# Reading a nanobody interface on PhnB

The starting design is a 118-residue nanobody that lies against the bacterial protein PhnB using all three of its CDR loops. The structures here are models, so every effect on binding is a computed expectation and none is a measurement.

PhnB target: MTDPHAYRSAVTPLLVVPDTDAALRFYAEALGAEELFRLTMPDGAVVHAQMLVHGALVMLADENRDHGNLAPTSLGGAPVLMQLTVPDVDAVVARAKASGAEELVPVGDRFYGERAGRIQDPFGHVWIVATVTEKLSTQEMQNRMDEMIAAVAAGDT

Starting nanobody: QVQLVEYGGGSVQAGGYLRLSCVASGSTISKLDVGWYRQAPGKERELVASIFTDGSTRYADSVKGRFTISRDNAKNTVYLQMNSLKPEDTAVYYCAATLDALLPFAYWGQGTQVTVSS

A model of the two together, with the target as the first chain:
């Protein structure tokens, strides 16, 4: 018996999707998500669900246009991007792509000390998937960005 | 100072083709992730195609199979080959580049008009 309150943080995302049941199946296959529970109406419609994605609590619900709760596919864009920090970004992205996610930005080493890429799921939610490779201070990140800008401006290799 | 200049826009009949060029100066284009965007009147700017520093490419669904993005490092240029053009492709096309694809585009060209008549 899983206690969903054991995983709740001060802020917990609720992802709006067209079909919560389909989304639970996709996230289980694509991201290894573990369903904690779902609530259903007597007709079987799933009205709320919660899952763990790499140990983080994520909630799901269907669209509700009367309340302005729309999936990114209905909005034509994603107003919030989800950062998913994992031990092995290459494996996670490969699995997600095999399950139908689209790679928007290929996985690569980033100046701010992460190996990261960006994927979009079939519901239009965008995930920044990252593995921490270096623990950098803000100043170190800024210095690296400044050096990259200067190197690009200087031109040739 | 990084500058991007688009060339190759113009008017063409439906079913025709054009090749757009994005010529970079003040930078080495192969160190940048480069995208082609387009904006039709009254519409938001949309990403059409991307070429990343590792050579991989990505296309909007509306242009897959018709457009090809490529890079010529010797000419410091990124191309957009546009085949089987449709009136819906009419837009101003912009070249944009970024130092890291997870960051906002930092450099934008001024745009070149593509007009496809039926």
């Amino acid at each position: 018996m899983t206690d969903p309150h054991a995983y709740r943080s001060a802020v917990t995302p609720l992802l709006v999707v067209p079909d919560t049941d389909a989304a639970l199946r996709f996230y289980a296959e694509a991201l290894g998500a573990e369903e904690l529970f779902r609530l259903t109406m007597p007709d079987g419609a799933v009205v709320h669900a919660q899952m763990l994605v790499h140990g983080a609590l994520v909630m799901l619900a269907d669209e509700n246009r009367d309340h302005g709760n729309l999936a990114p596919t209905s909005l034509g864009g994603a107003p919030v991007l989800m950062q998913l920090t994992v031990p092995d970004v290459d494996a996670v992205v490969a699995r997600a792509k095999a399950s139908g996610a689209e790679e928007l930005v290929p996985v690569g080493d980033r100046f701010y000390g992460e190996r990261a890429g960006r994927i979009q799921d079939p519901f239009g939610h965008v995930w920044i998937v990252a593995t921490v490779t270096e623990k950098l201070s803000t100043q170190e990140m800024q210095n690296r960005m400044d050096e990259m800008i200067a190197a690009v401006a200087a031109g040739d290799t | 100072q990084v500058q991007l200049v688009e060339y190759g826009g113009g008017s063409v009949q439906a079913g025709g083709y054009l090749r757009l060029s994005c010529v970079a100066s003040g930078s080495t284009i192969s160190k940048l992730d480069v995208g082609w965007y387009r904006q039709a009147p009254g519409k938001e700017r949309e990403l059409v195609a991307s070429i990343f520093t590792d050579g991989s490419t990505r296309y909007a669904d509306s242009v897959k199979g018709r457009f090809t993005i490529s890079r010529d490092n010797a000419k410091n240029t990124v191309y957009l080959q546009m085949n089987s053009l449709k009136p819906e492709d009419t837009a101003v096309y912009y070249c944009a580049a970024t130092l890291d694809a997870l960051l906002p585009f930092a450099y934008w060209g001024q745009g070149t008009q593509v007009t496809v008549s039926s």

Residues are numbered sequentially along each chain, with no antibody numbering scheme. In CDR1, S27 and L32 rest on the target's helical V152, and T28 hydrogen-bonds to the backbone of target G155. In CDR2, F52 covers target V105 and P106, while R58 lies against target L104 and forms a salt bridge with target E102.

In CDR3, L99 meets the target helix at I149 and V152. The binder's D100 forms a salt bridge with target R110 and, like its neighbor L103, touches target F111. Binder A101 sits on target V105. Binder L102 lies among target V105, R110, A116 and R118, and its backbone hydrogen-bonds to R118. This design is the initial running best, and each new design is made from, and compared with, whichever holds that place.

## CDR3 and the surface around target R110

The first design pairs D100T with L103Q, and it is expected to be a weaker binder. The model cannot place it reliably, so there are no new contacts to inspect. Threonine lacks the charge that paired with target R110, and glutamine puts a polar group where leucine met target F111. Either loss could be responsible.

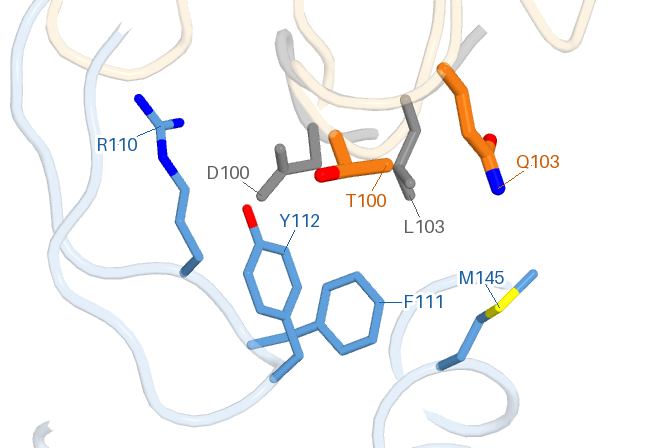
D100T and L103Q near target R110, F111, Y112 and M145, with old side chains in gray, new ones in orange and target residues in blue. The close-ups each come from a single predicted structure, whose polar contacts are dashed; the description keeps to bonds found in a majority of the models.

The next design carries D100S alone. Again the modelled interaction gets weaker and the pose is uncertain. Serine is small and polar but cannot form a salt bridge. Because L103 is untouched, this result suggests that the aspartate's pairing with target R110 matters in its own right.

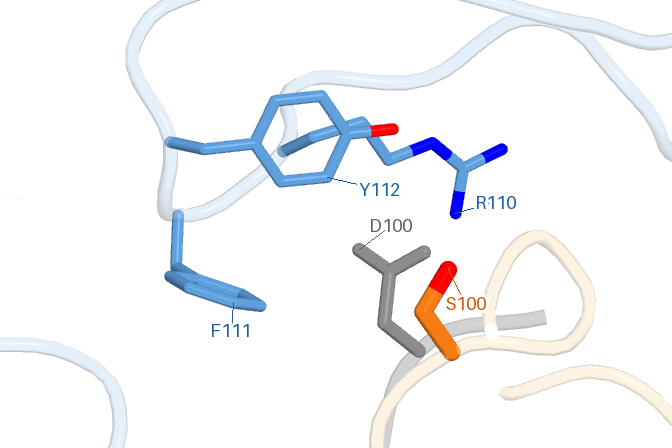
D100S beside target R110, F111 and Y112.

Together, L32M and L102M are predicted to strengthen binding. M32 touches target V152 just as leucine did. M102 keeps the backbone hydrogen bond to target R118 and the contacts with V105 and R110, and its packing shifts from A116 and R118 toward G117 and I128. A longer, unbranched side chain may reach farther across these target strands, although the two edits cannot be credited separately. This design becomes the running best, and both methionines carry forward.

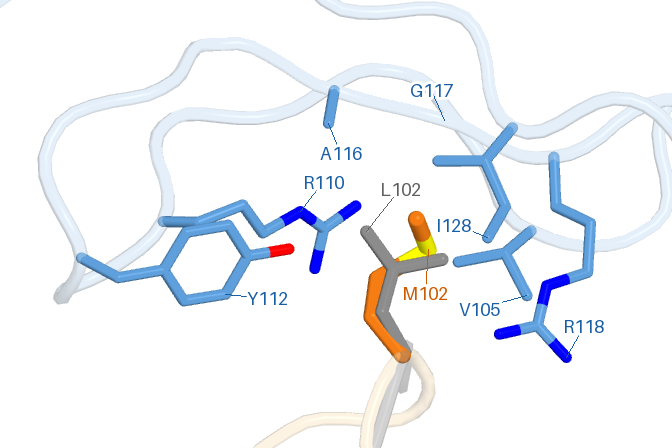
L102M among target V105, R110, Y112, A116, G117, R118 and I128.

With D54E and D100Y, the modelled interaction gets much weaker. Binder D54 only grazed target P106, whereas D100 held the salt bridge to target R110. Tyrosine removes that charge and adds a bulky ring, which makes it the likelier cause, but no dependable pose emerges to check this against.

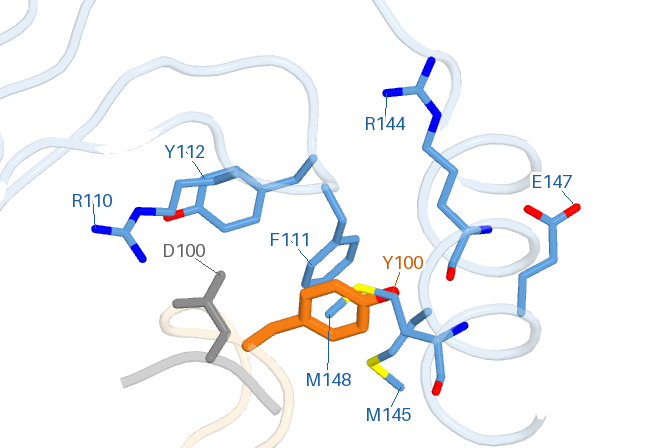
D100Y, with the variant laid onto the earlier design's pose, near target R110, F111, Y112, M145 and M148.

A design combining D54E, R58G and D100E is expected to be a far weaker binder. Its position on the target is unresolved. Glycine gives up both the salt bridge to target E102 and the contact with target L104. Glutamate at 100 keeps the negative charge but holds it one carbon farther out, which may not suit target R110. With three edits at once, we cannot say whether glutamate alone would be tolerated.

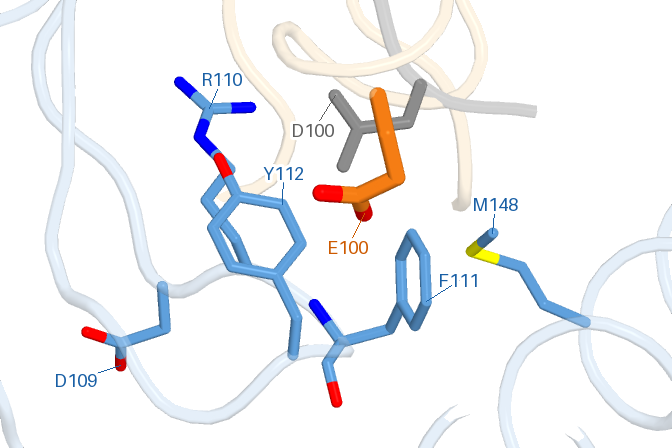
D100E near target D109, R110, F111, Y112 and M148.

## The target's P106 patch and helix

F52L with L99Y is predicted to weaken binding sharply. In the running best, F52 spreads its ring over target V105 and P106, and L99 fits against target M148, I149 and V152. The edits shrink the first side chain and enlarge the second, and the model no longer settles on a pose. Lost coverage and crowding at the helix are both plausible explanations.

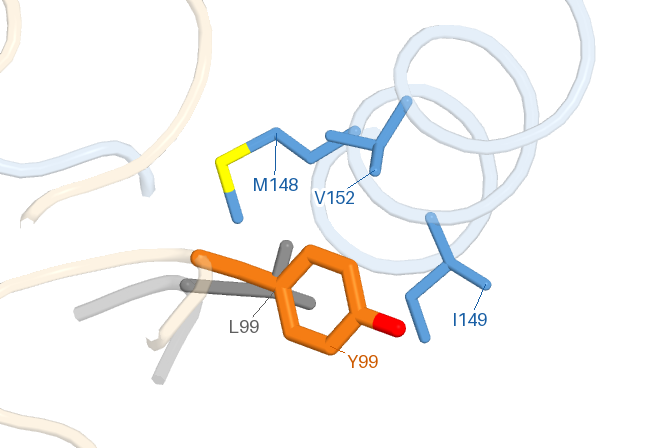
L99Y beside target M148, I149 and V152.

The single edit G26K gives a design that is expected to be a stronger binder. Glycine only brushed target V152 and A153, and lysine does little more, adding a faint contact with target A154. Elsewhere, binder D54 now settles against target P106. A positive charge might suit the target's acidic tail, but no salt bridge appears, and the contacts do not really explain the gain. The design becomes the running best, with K26 retained.

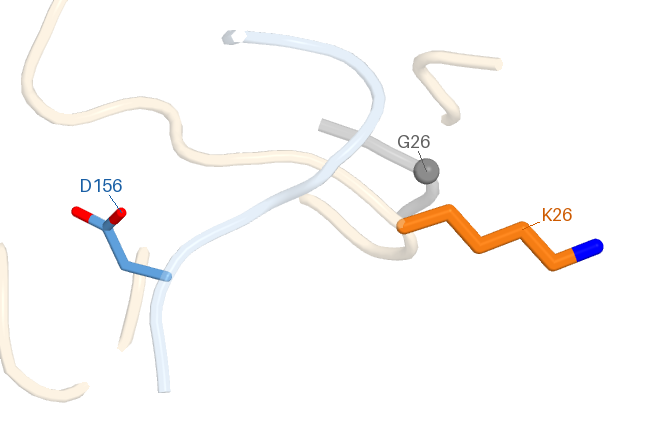
G26K near target D156.

## CDR3 beside target F111

After L103A, the modelled interaction gets much weaker. Leucine leaned on the ring of target F111, while alanine makes no lasting contact with the target. Over in CDR1, T28 also loses the hydrogen bonds it makes in the running best to the backbone of target V152 and D156. The leucine therefore seems to help seat the whole nanobody, beyond supplying its own hydrophobic contact.

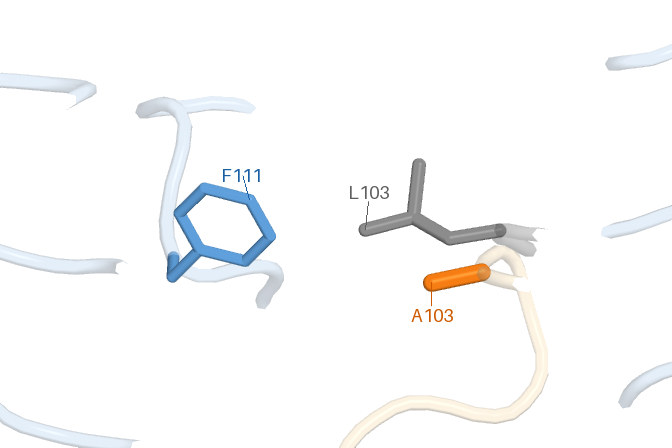
L103A beside target F111.

Combining D100Q and M102I is predicted to weaken binding greatly. Q100 touches target R110, F111 and M148 and hydrogen-bonds to the F111 backbone, but the salt bridge is gone. I102 meets target F111 and Y112, leaving the site where methionine touched target V105, R110, A116, G117, R118 and I128, along with the backbone hydrogen bond to R118.

Binder L103 gains target M145 and binder F105 gains target I149, while T28 again loses its hydrogen bonds. CDR3 appears to have shifted, perhaps because of the lost charge or isoleucine's branching close to the backbone. New contacts need not make up for the ones they displace.

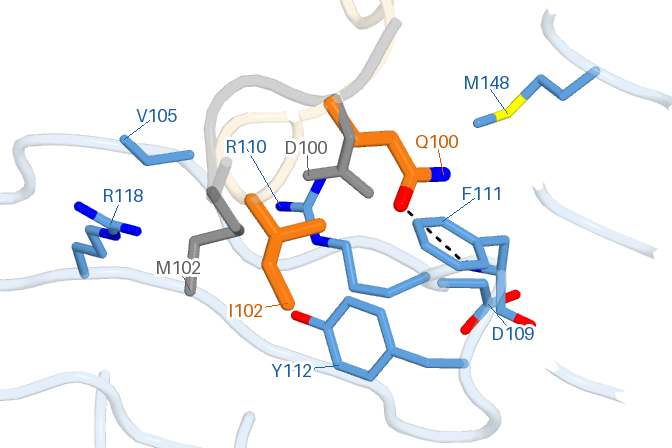
M102I and D100Q among target V105, D109, R110, F111, Y112, R118 and M148.

## CDR1 and the target's tail

The design with T28R, D54F and S56Y is expected to be a much weaker binder. T28 lay close against target G155 and D156, hydrogen-bonding to the backbone of V152 and D156. In CDR2, D54 rested on target P106 and S56 skimmed it. All three replacements are considerably larger, so crowding is a reasonable guess, but without a trustworthy pose it cannot be located.

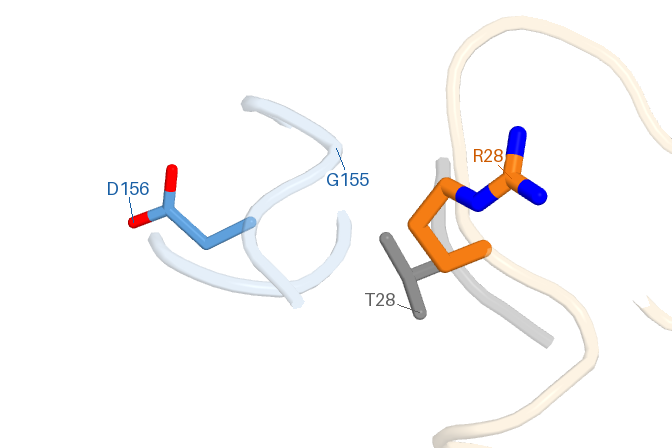
T28R near target G155 and D156.

A101S leaves the modelled interaction about the same. Serine touches target V105 as alanine did, so the site seems to accept a small hydroxyl group. Binder T28 loses its backbone hydrogen bond with target V152, at no evident overall cost. The running best keeps A101.

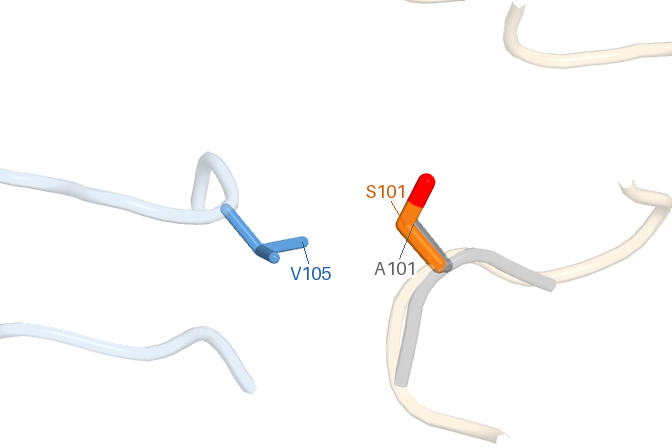
A101S beside target V105.

When S27Q and T28V accompany A101S, the modelled interaction gets stronger. Where S27 touched target V152, Q27 lies along target D156 and T157 and makes a backbone-to-backbone hydrogen bond with D156. V28 gives up threonine's hydrogen bonds and tail contacts and rests on target V152, a fitting partner for a nonpolar side chain. S101 stays on target V105.

The neighbors adjust as well. Binder K26 now touches target G155 and hydrogen-bonds to the backbone of A153, and the framework residue V2 reaches target V152 as binder M32 leaves it. Since A101S alone changed little, the gain probably comes from the rearranged CDR1, though its two edits cannot be told apart. All three edits pass into the new running best.

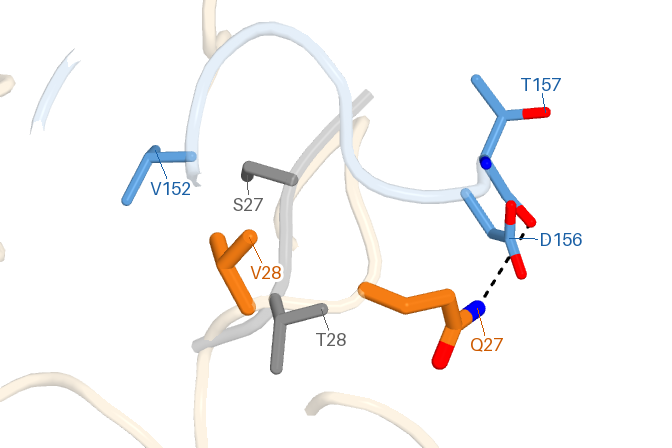
S27Q and T28V near target V152, D156 and T157, with the old binder laid onto the new pose.

## Around target F111 and P106

L103P is predicted to weaken binding severely. Proline keeps no stable target contact where leucine met F111, and it also constrains the loop's backbone. Binder M102 picks up target F111 but loses V105, and Q27 loses its hydrogen bond to target D156 and its contact with T157. Added packing of K26 on target A153 and D100 on target R110 does not compensate. As with alanine, losing this leucine seems to disturb distant parts of the interface.

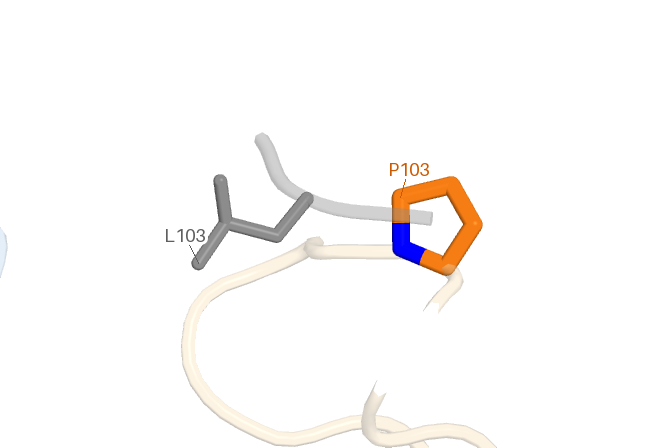
L103P, with the old binder laid onto the new pose and no target residue close enough to be drawn.

With Q27E, S56P and L103R together, the design is expected to be a far weaker binder. E27 loses glutamine's hold on the target's tail and only grazes D156, possibly because the two negative charges repel. P56 rests on target P106, which serine merely skimmed, but binder D54 loses that contact. R103 touches target Y112 in place of F111. The changes at 27 and 103 both look costly, though neither is isolated here.

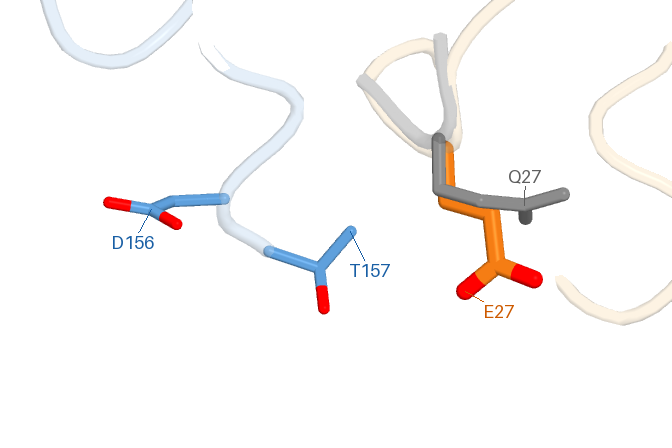
Q27E beside target D156 and T157.

On its own, F52W makes the modelled interaction weaker. Phenylalanine covered target V105 and P106. Tryptophan keeps P106 but trades V105 for target L104, and binder D54 loses its own contact with P106. The larger ring apparently sits differently on this patch, so extra hydrophobic surface brings no benefit.

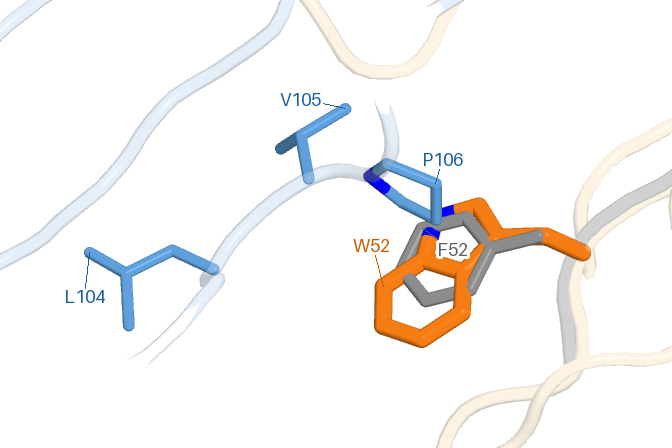
F52W beside target L104, V105 and P106.

The pair M102Y and L103Y is predicted to weaken binding drastically. Methionine lay across the target strands from V105 to I128, and leucine met target F111. With tyrosines in both places, the model finds no convincing arrangement. Two rigid rings may be too bulky where flexible aliphatic chains fitted, but their separate effects are unknown.

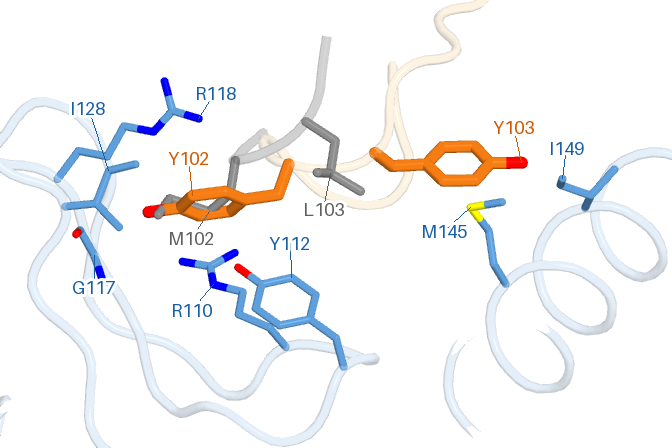
M102Y and L103Y near target R110, Y112, G117, R118, I128, M145 and I149.

## What PhnB asks of a binder

The best design overall carries G26K, S27Q, T28V, L32M, A101S and L102M. It is expected to be a much stronger binder than the starting design, and its interface is modelled with confidence.

Final nanobody: QVQLVEYGGGSVQAGGYLRLSCVASKQVISKMDVGWYRQAPGKERELVASIFTDGSTRYADSVKGRFTISRDNAKNTVYLQMNSLKPEDTAVYYCAATLDSMLPFAYWGQGTQVTVSS

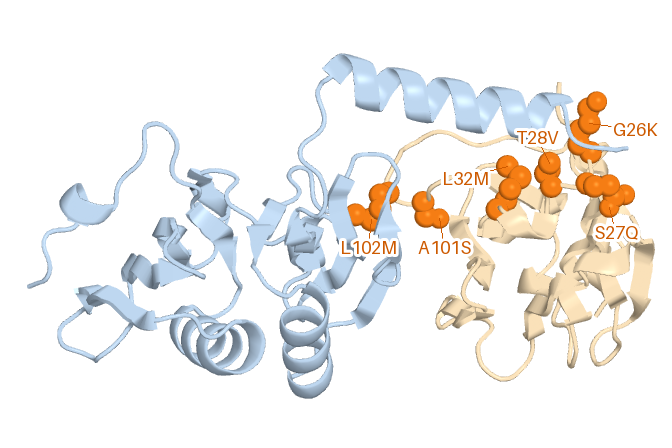
The whole final complex, with the target in pale blue, the binder in pale orange and the side chains that differ from the start as orange spheres.

The predictions favor a CDR3 with aspartate at 100 to pair with target R110 and leucine at 103 against target F111. Every design that alters either is predicted to bind more weakly, and single edits support both preferences. Position 102 appears to suit a flexible hydrophobic chain such as methionine, reaching toward target G117 and I128 while its backbone bonds to R118. Position 101 accepts either alanine or serine.

In CDR2, the models prefer phenylalanine to tryptophan at 52, over target V105 and P106. They also support keeping binder R58 opposite target E102 and binder L99 on the target helix, although these are changed only alongside other edits. CDR1 is where most of the retained edits lie. The favored arrangement has lysine at 26, glutamine at 27 along the target's tail, and valine at 28, which shares target V152 with binder V2, L99 and Y107.

The clearest things to avoid, by these predictions, are removing the charge at 100, shortening or constraining 103, and enlarging the ring at 52. Combined edits add more tentative warnings against aromatic bulk in CDR3, isoleucine at 102 and an acidic side chain next to target D156.